The target was an ANTAR domain-containing protein from Micromonospora.

Target sequence: MDQATELEWLRERVKGLETALQCSRRELIDVRCRLALIARVAGDLERAKRAPGVAFGAINAALYSEPQSLRQVGRHLSRRPRPIV

Starting binder sequence: SPRRRADRAKIRFIRALARGASRRVVLEAHREATLAEMAAIEAAIETAGGDERERGRRKLRQLRQHLRIIERKLRELD

Here is the predicted structure of the unmutated complex.
Amino acid sequence: MDQATELEWLRERVKGLETALQCSRRELIDVRCRLALIARVAGDLERAKRAPGVAFGAINAALYSEPQSLRQVGRHLSRRPRPIV
Amino acid sequence: SPRRRADRAKIRFIRALARGASRRVVLEAHREATLAEMAAIEAAIETAGGDERERGRRKLRQLRQHLRIIERKLRELD
Repeated sequence: MDQATELEWLRERVKGLETALQCSRRELIDVRCRLALIARVAGDLERAKRAPGVAFGAINAALYSEPQSLRQVGRHLSRRPRPIV
Repeated sequence: SPRRRADRAKIRFIRALARGASRRVVLEAHREATLAEMAAIEAAIETAGGDERERGRRKLRQLRQHLRIIERKLRELD
């Protein structure tokens, strides 16, 4: 296999990995946003600034709603890509 | 009262979650809060009018879905 063909194959692999990395970063940011919301709601509850029912609803929404960045990779890839270690 | 019991269970759950209690402790507190809220909604439906009763039924369906998830996660810990 010539060197130019191998370089093209490697460039496509790098692009795919960059896409997967960006998807993983978006998921991480979404999780961090959900955790920040939970921490804020718990703090408000401790300071009696939020009713328990409202706090419970907000936490369930943070735990069970679809991520804000729910868009799949956008090219009919199968399931949501998972981070690769 | 069912509402007061539900509120106390919610507070216990949220505090366990915020303290970083063990996964089992948090899941058990979440289940207890969910069950207590369902009981409070069921009690409220007994005296509710049509629109309020329908809203309560929708919340019960949602809470049942959450409960199934919580119970599955507890089984995964065993």

All structures and binding outcomes below are in silico predictions from a model of the interface, not measurements.

In the first round, predicted affinity for the target after Ile14 to Val and Leu17 to Val was reduced. Both residues lay in binder helix 1, where Ile14 had packed against target Ala42, Leu45, Ala55 and Ile59, and Leu17 against target Ile38 and Ile59. The variant could not be placed on the target with confidence. Valine is shorter than either residue and may have left this hydrophobic surface underfilled, although the two effects could not be separated. The starting design remained the parent sequence.

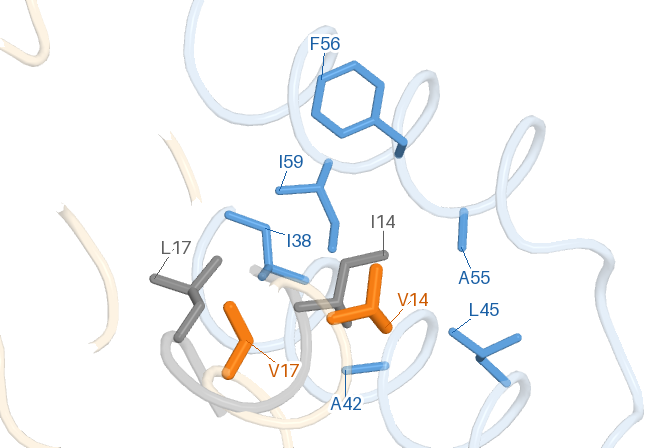
Binder Ile14 to Val and Leu17 to Val, with old side chains in gray, new ones in orange, and target Ile38, Ala42, Leu45, Ala55, Phe56 and Ile59 in blue. Each close-up shows one of several predicted models, with close polar atoms joined by dashes; the discussion ignores those that don't recur across predictions.

Owing to Phe13 to His, the modelled complex weakened greatly. Phe13, also in helix 1, had rested against target Phe56 and Ile59, whereas the variant had no reliable binding arrangement. The smaller, more polar histidine ring was probably a poor partner for these nonpolar residues. Phe13 was retained.

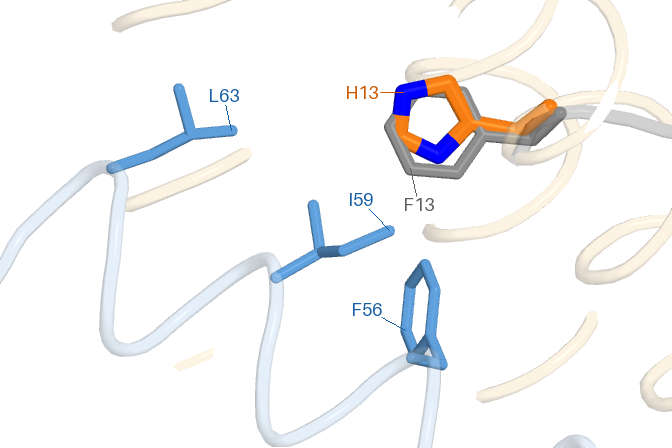
Binder Phe13 to His beside target Phe56, Ile59 and Leu63.

In silico, Ser22 to Pro raised affinity for the target. Neither residue made steady contact with the target from this loop position, so contacts did not explain the gain. Proline restricts the backbone and may have steadied the turn between binder helices 1 and 2. This variant became the parent sequence.

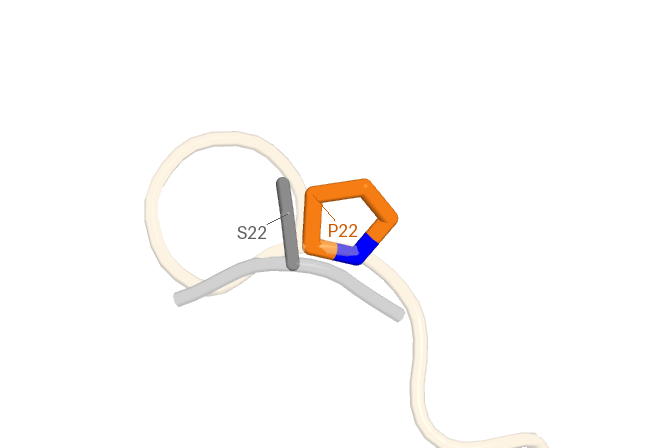
Binder Ser22 to Pro, with no target residue near enough to be drawn.

Our model estimated that Leu63 to Ile and Lys73 to Pro, both in helix 3, did not appreciably change binding. Binder Leu63 had only grazed target Phe56, and isoleucine lost that marginal contact. Position 73 made no steady contact as either lysine or proline. Neither substitution was carried forward.

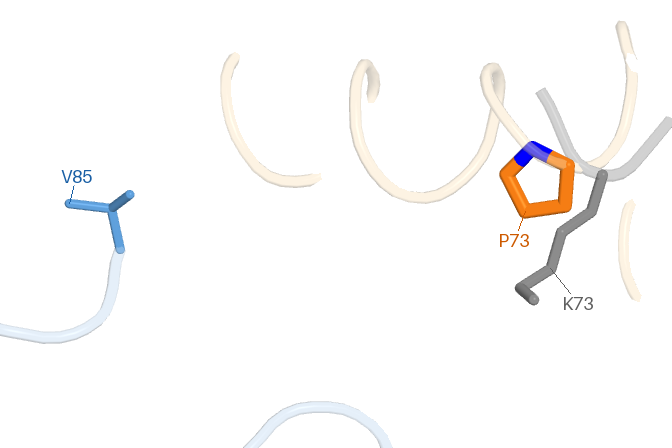
Binder Lys73 to Pro near target Val85.

Phe13 to Ala and Ala33 to Val, within the binding region, were predicted to strongly disfavor binding. Phe13 had contacted target Phe56 and Ile59, and Ala33 had met the same Phe56 from helix 2. No dependable placement was found for the variant. Removing the aromatic ring plausibly left a gap, consistent with the histidine result, but the bulkier valine could also have crowded target Phe56. The parent sequence was kept.

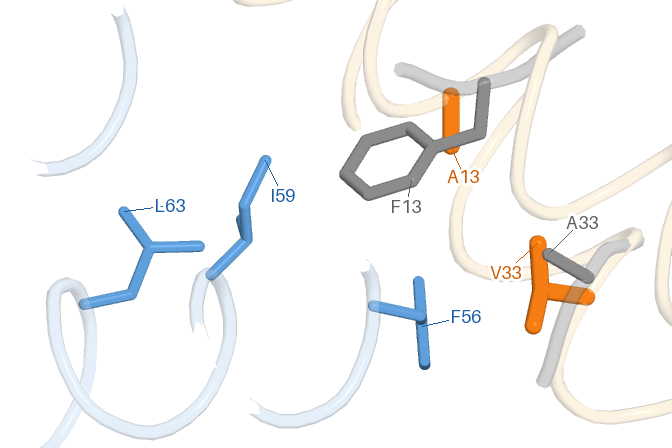
Binder Phe13 to Ala and Ala33 to Val beside target Phe56, Ile59 and Leu63.

When the binder took on Asp7 to Glu, its predicted engagement with the target was impaired. Asp7, in helix 1, had packed against target Pro52, which glutamate only brushed, and binder Ile11 also lost its contact with target Leu45. Because the charge was conserved, the longer side chain seemed the likely cause of the poorer fit. Asp7 was retained.

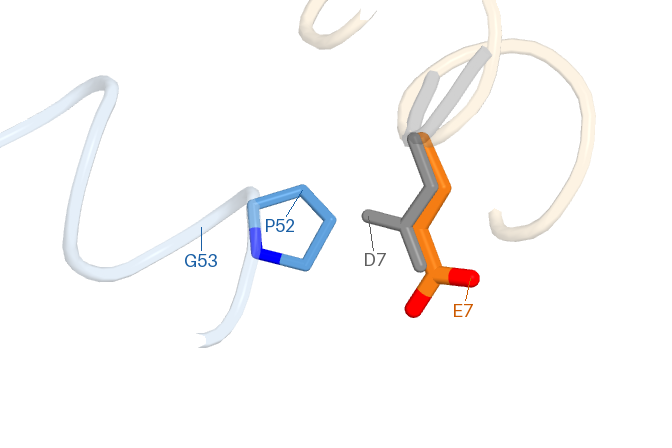
Binder Asp7 to Glu beside target Pro52 and Gly53.

Predicted affinity after Arg15 to Asn was sharply reduced. From helix 1, Arg15 had packed against target Glu46 and formed a salt bridge with it, while the short, neutral asparagine made no steady target contact. The lost pairing may have contributed in this parent sequence, but one replacement could not distinguish a need for the charge from a penalty specific to asparagine. The substitution was discarded.

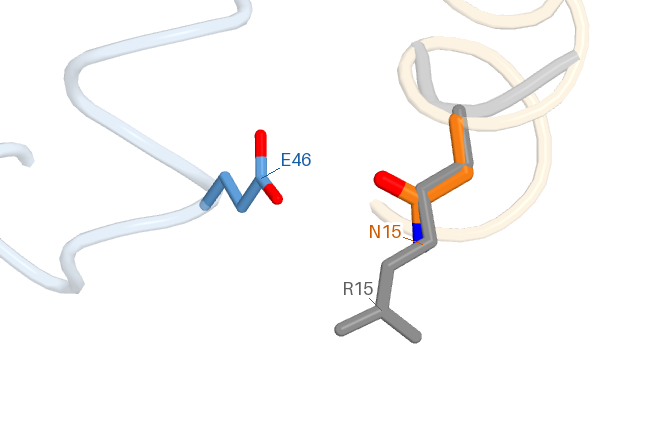
Binder Arg15 to Asn beside target Glu46.

Owing to Ile14 to Leu together with Ala33 to Val, the modelled complex weakened markedly. Ile14 had fitted among target Ala42, Leu45, Ala55 and Ile59, and Ala33 against target Phe56, but the position of the variant on the target was uncertain. Leucine branches differently from isoleucine and valine is larger than alanine, so either could have disturbed close packing. Neither was adopted.

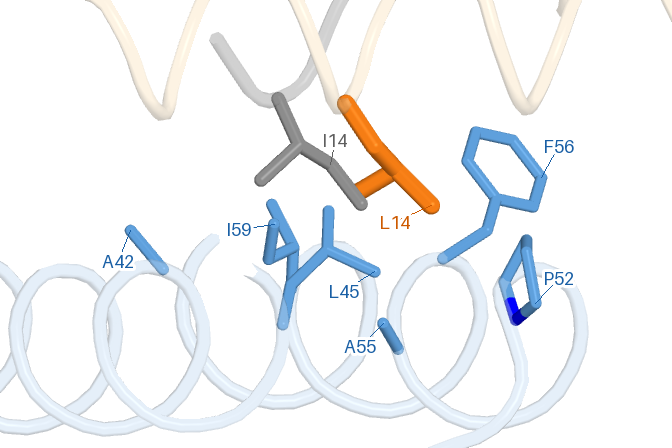
Binder Ile14 to Leu among target Ala42, Leu45, Pro52, Ala55, Phe56 and Ile59.

In silico, Lys10 to Arg lowered affinity for the target. Both side chains reached from helix 1 to target Pro52, Gly53 and Phe56, and binder Ile69 gained a contact with target Pro83. These contacts did not account for the decline, although the broad, charged guanidinium group may have been harder to accommodate on this uncharged patch. The parent sequence was unchanged.

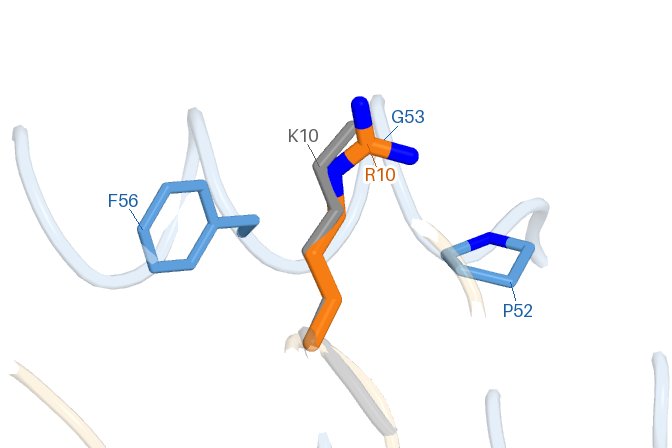
Binder Lys10 to Arg beside target Pro52, Gly53 and Phe56.

Our model estimated that Ile14 to Leu combined with Ile70 to Val greatly diminished binding. Leu14 kept target Leu45 and Ala55 but exchanged Ala42 and Ile59 for Pro52. Binder Asp7 and Lys10 both lost target Pro52, and binder Ile11 lost target Leu45. Position 70, in helix 3, made only glancing contact with target Tyr64 before and after. The rearrangement suggested that leucine had unsettled helix 1, although it was never tested alone. Both substitutions were dropped.

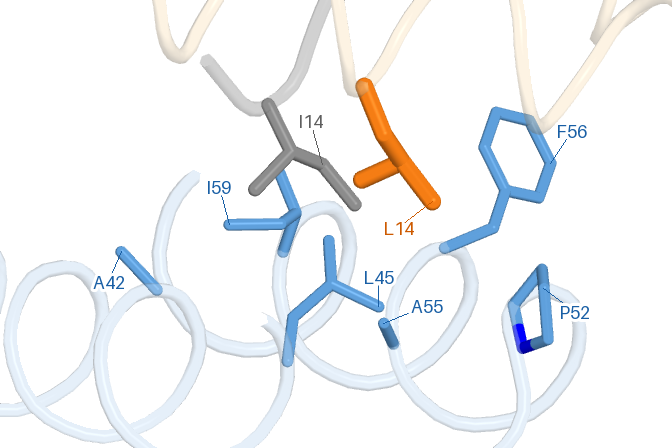
Binder Ile14 to Leu with target Ala42, Leu45, Pro52, Ala55, Phe56 and Ile59.

Lys73 to His, in helix 3, had a neutral predicted influence on binding. Neither side chain engaged the target steadily. Together with the earlier proline variant, this suggested that the interface placed few demands on the position. Lys73 stayed in the parent sequence.

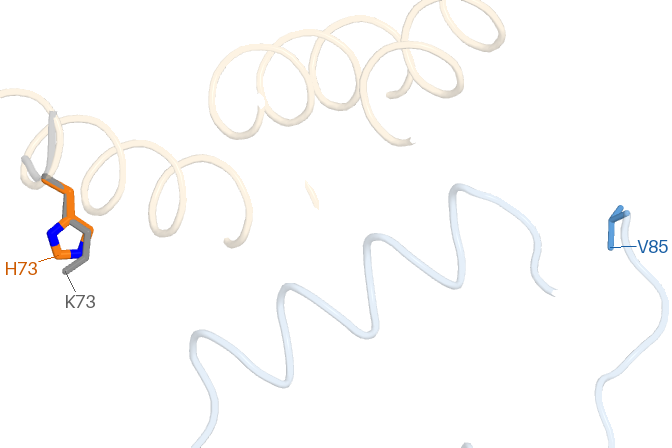
Binder Lys73 to His near target Val85.

With Lys10 to Ala and Glu37 to Ser, the binder's predicted engagement with the target was enhanced. Ala10 retained target Pro52 and Phe56 but gave up Gly53. In helix 2, Ser37 packed against target Phe56, which Glu37 had scarcely reached. Binder Arg15 lost its packing against target Glu46 but kept the salt bridge. Replacing two long, charged side chains with small ones may have let the aromatic ring of target Phe56 settle more comfortably, though neither substitution could be credited alone. Both entered the parent sequence.

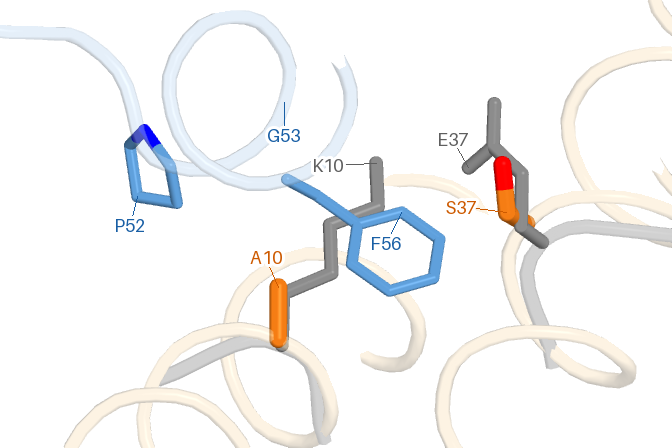
Binder Lys10 to Ala and Glu37 to Ser beside target Pro52, Gly53 and Phe56.

Predicted affinity after Ile45 to Met was essentially unchanged. This helix 2 position of the binder had no steady target contact with either residue, and the exchange preserved its hydrophobic character. It was not carried forward.

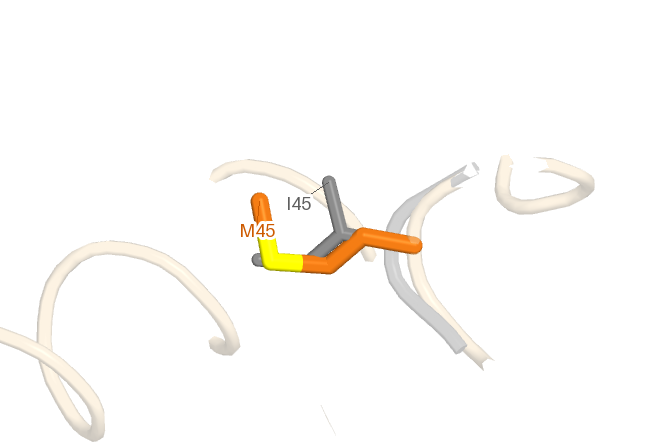
Binder Ile45 to Met, with no target residue close enough to be shown.

Owing to Ile14 to Arg, the modelled complex weakened severely. Isoleucine had occupied the nonpolar surface formed by target Ala42, Leu45, Ala55 and Ile59, and the arginine variant yielded no trustworthy arrangement. A long, charged side chain probably suited neither the shape nor the chemistry of this site. Ile14 was retained.

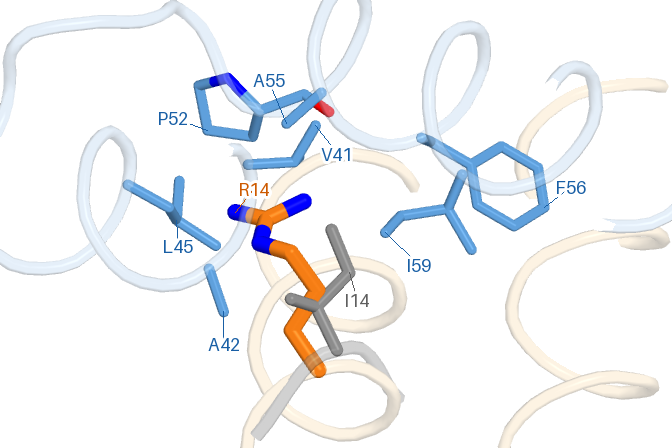
Binder Ile14 to Arg, laid onto the pose of the parent sequence, among target Val41, Ala42, Leu45, Pro52, Ala55, Phe56 and Ile59.

In silico, Ile11 to Thr and Glu54 to Arg did not noticeably alter affinity. Ile11, in helix 1, had packed against target Leu45 and Pro52, whereas the smaller, more polar threonine touched them only lightly. Position 54, in helix 3, made no steady target contact with either charge. The packing at position 11 therefore appeared less important than that at position 14. The parent sequence was kept.

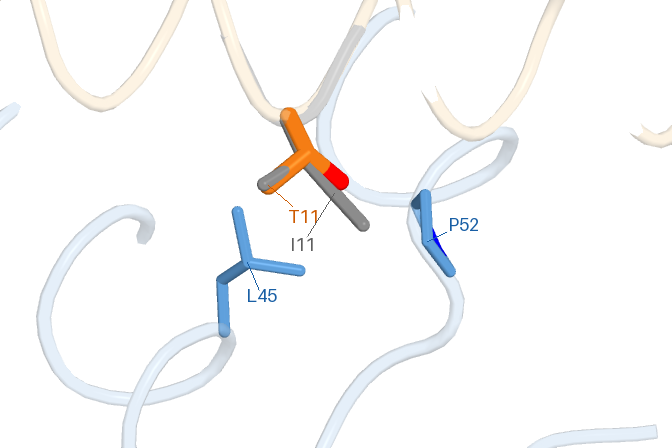
Binder Ile11 to Thr beside target Leu45 and Pro52.

Our model estimated that Glu76 to Ala left binding about the same. Near the end of helix 3, neither residue made steady contact with the target, so removing the charge presumably cost the interface nothing. The substitution was not adopted.

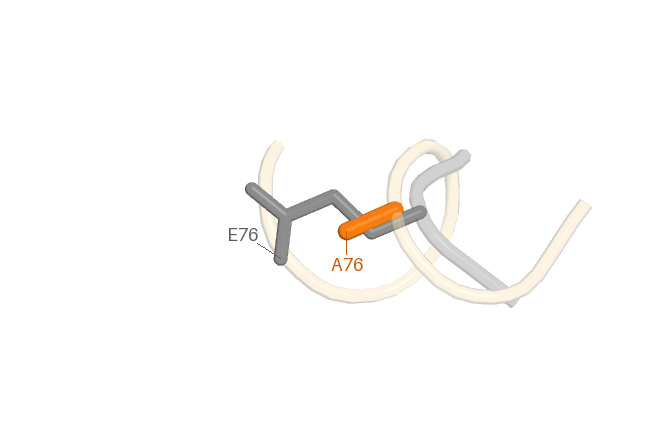
Binder Glu76 to Ala, with no target residue within drawing range.

Glu32 to Asp, in helix 2, had a neutral predicted influence on binding. It shortened the side chain while preserving its charge, and neither form engaged the target steadily. Glu32 was retained.

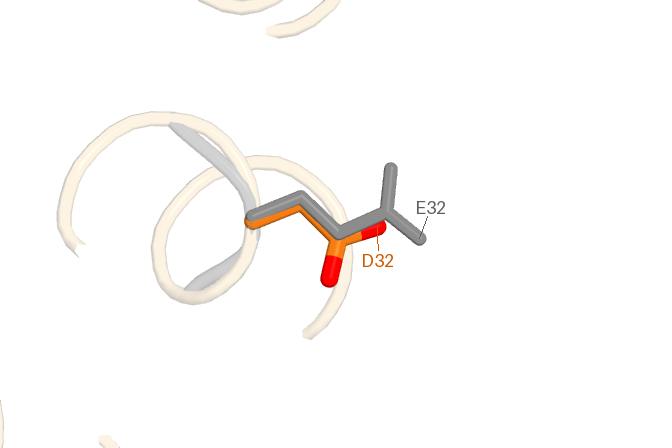
Binder Glu32 to Asp, with no target residue near enough to appear.

When the binder took on Arg15 to Pro and Arg23 to Pro, its predicted engagement with the target was enhanced. Pro15 made no steady target contact, so the salt bridge to target Glu46 disappeared, and position 23 had no steady contact before or after. Binder Ala10 also lost target Phe56, and binder Ile11 lost target Leu45. The contacts thus did not explain the gain. Proline often suits the start of a helix, as at position 23 in helix 2, but usually strains a helix from within, and the two effects were not isolated. The salt bridge appeared dispensable here, so its loss was probably not the whole explanation for the asparagine result. Both prolines were kept.

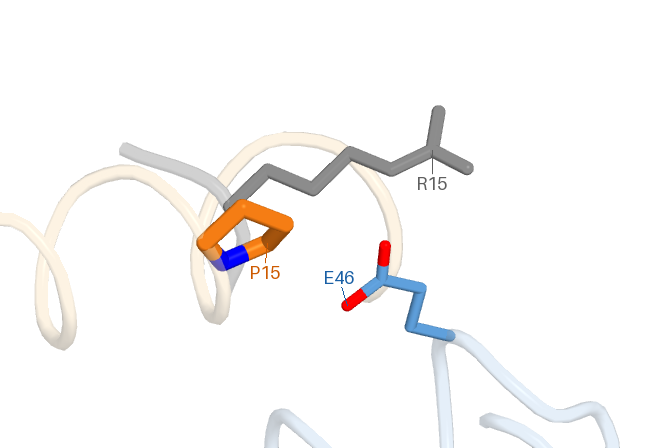
Binder Arg15 to Pro beside target Glu46.

This variant was the best design overall. It carried Lys10 to Ala, Arg15 to Pro, Ser22 to Pro, Arg23 to Pro and Glu37 to Ser, had a confidently modelled interface, and was predicted to bind far better than the starting design.

Final binder sequence: SPRRRADRAAIRFIPALARGAPPRVVLEAHREATLASMAAIEAAIETAGGDERERGRRKLRQLRQHLRIIERKLRELD

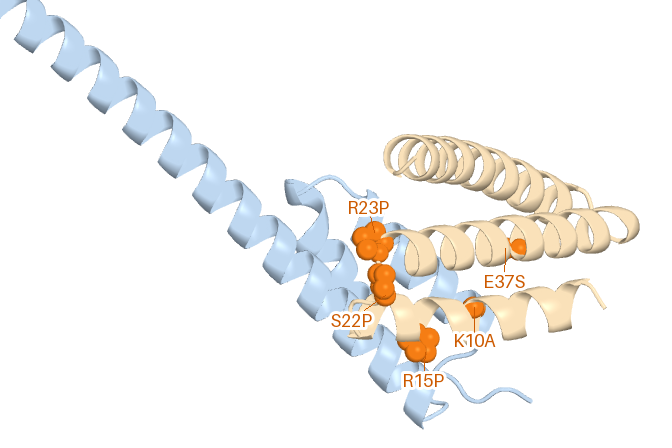
The whole final complex, with the target in pale blue, the binder in pale orange and side chains that differ from the start as orange spheres.

Overall, the predictions favored a closely fitted hydrophobic face on binder helix 1. They called for a large nonpolar ring, Phe13, against target Phe56 and Ile59, and for the β-branched Ile14 among target Ala42, Leu45, Ala55 and Ile59, with Leu17 extending the surface to target Ile38. Near target Pro52, the short Asp7 was preferred to glutamate, while position 11 seemed tolerant. Small residues at binder positions 10, 33 and 37 were favored around target Pro52 and Phe56, and prolines at 22 and 23 accompanied gains without steady target contact, although among these small residues and prolines only Pro22 was tested alone. Binder His30 hydrogen-bonded to target Asn60 and packed against target Phe56 and Tyr64, binder His66 met target Asn60 and Tyr64, and binder Ile69 met target Tyr64, but none of the three was varied. The predictions argued against a smaller or polar residue at binder position 13, a change of shape or charge at 14, arginine at 10 and asparagine at 15.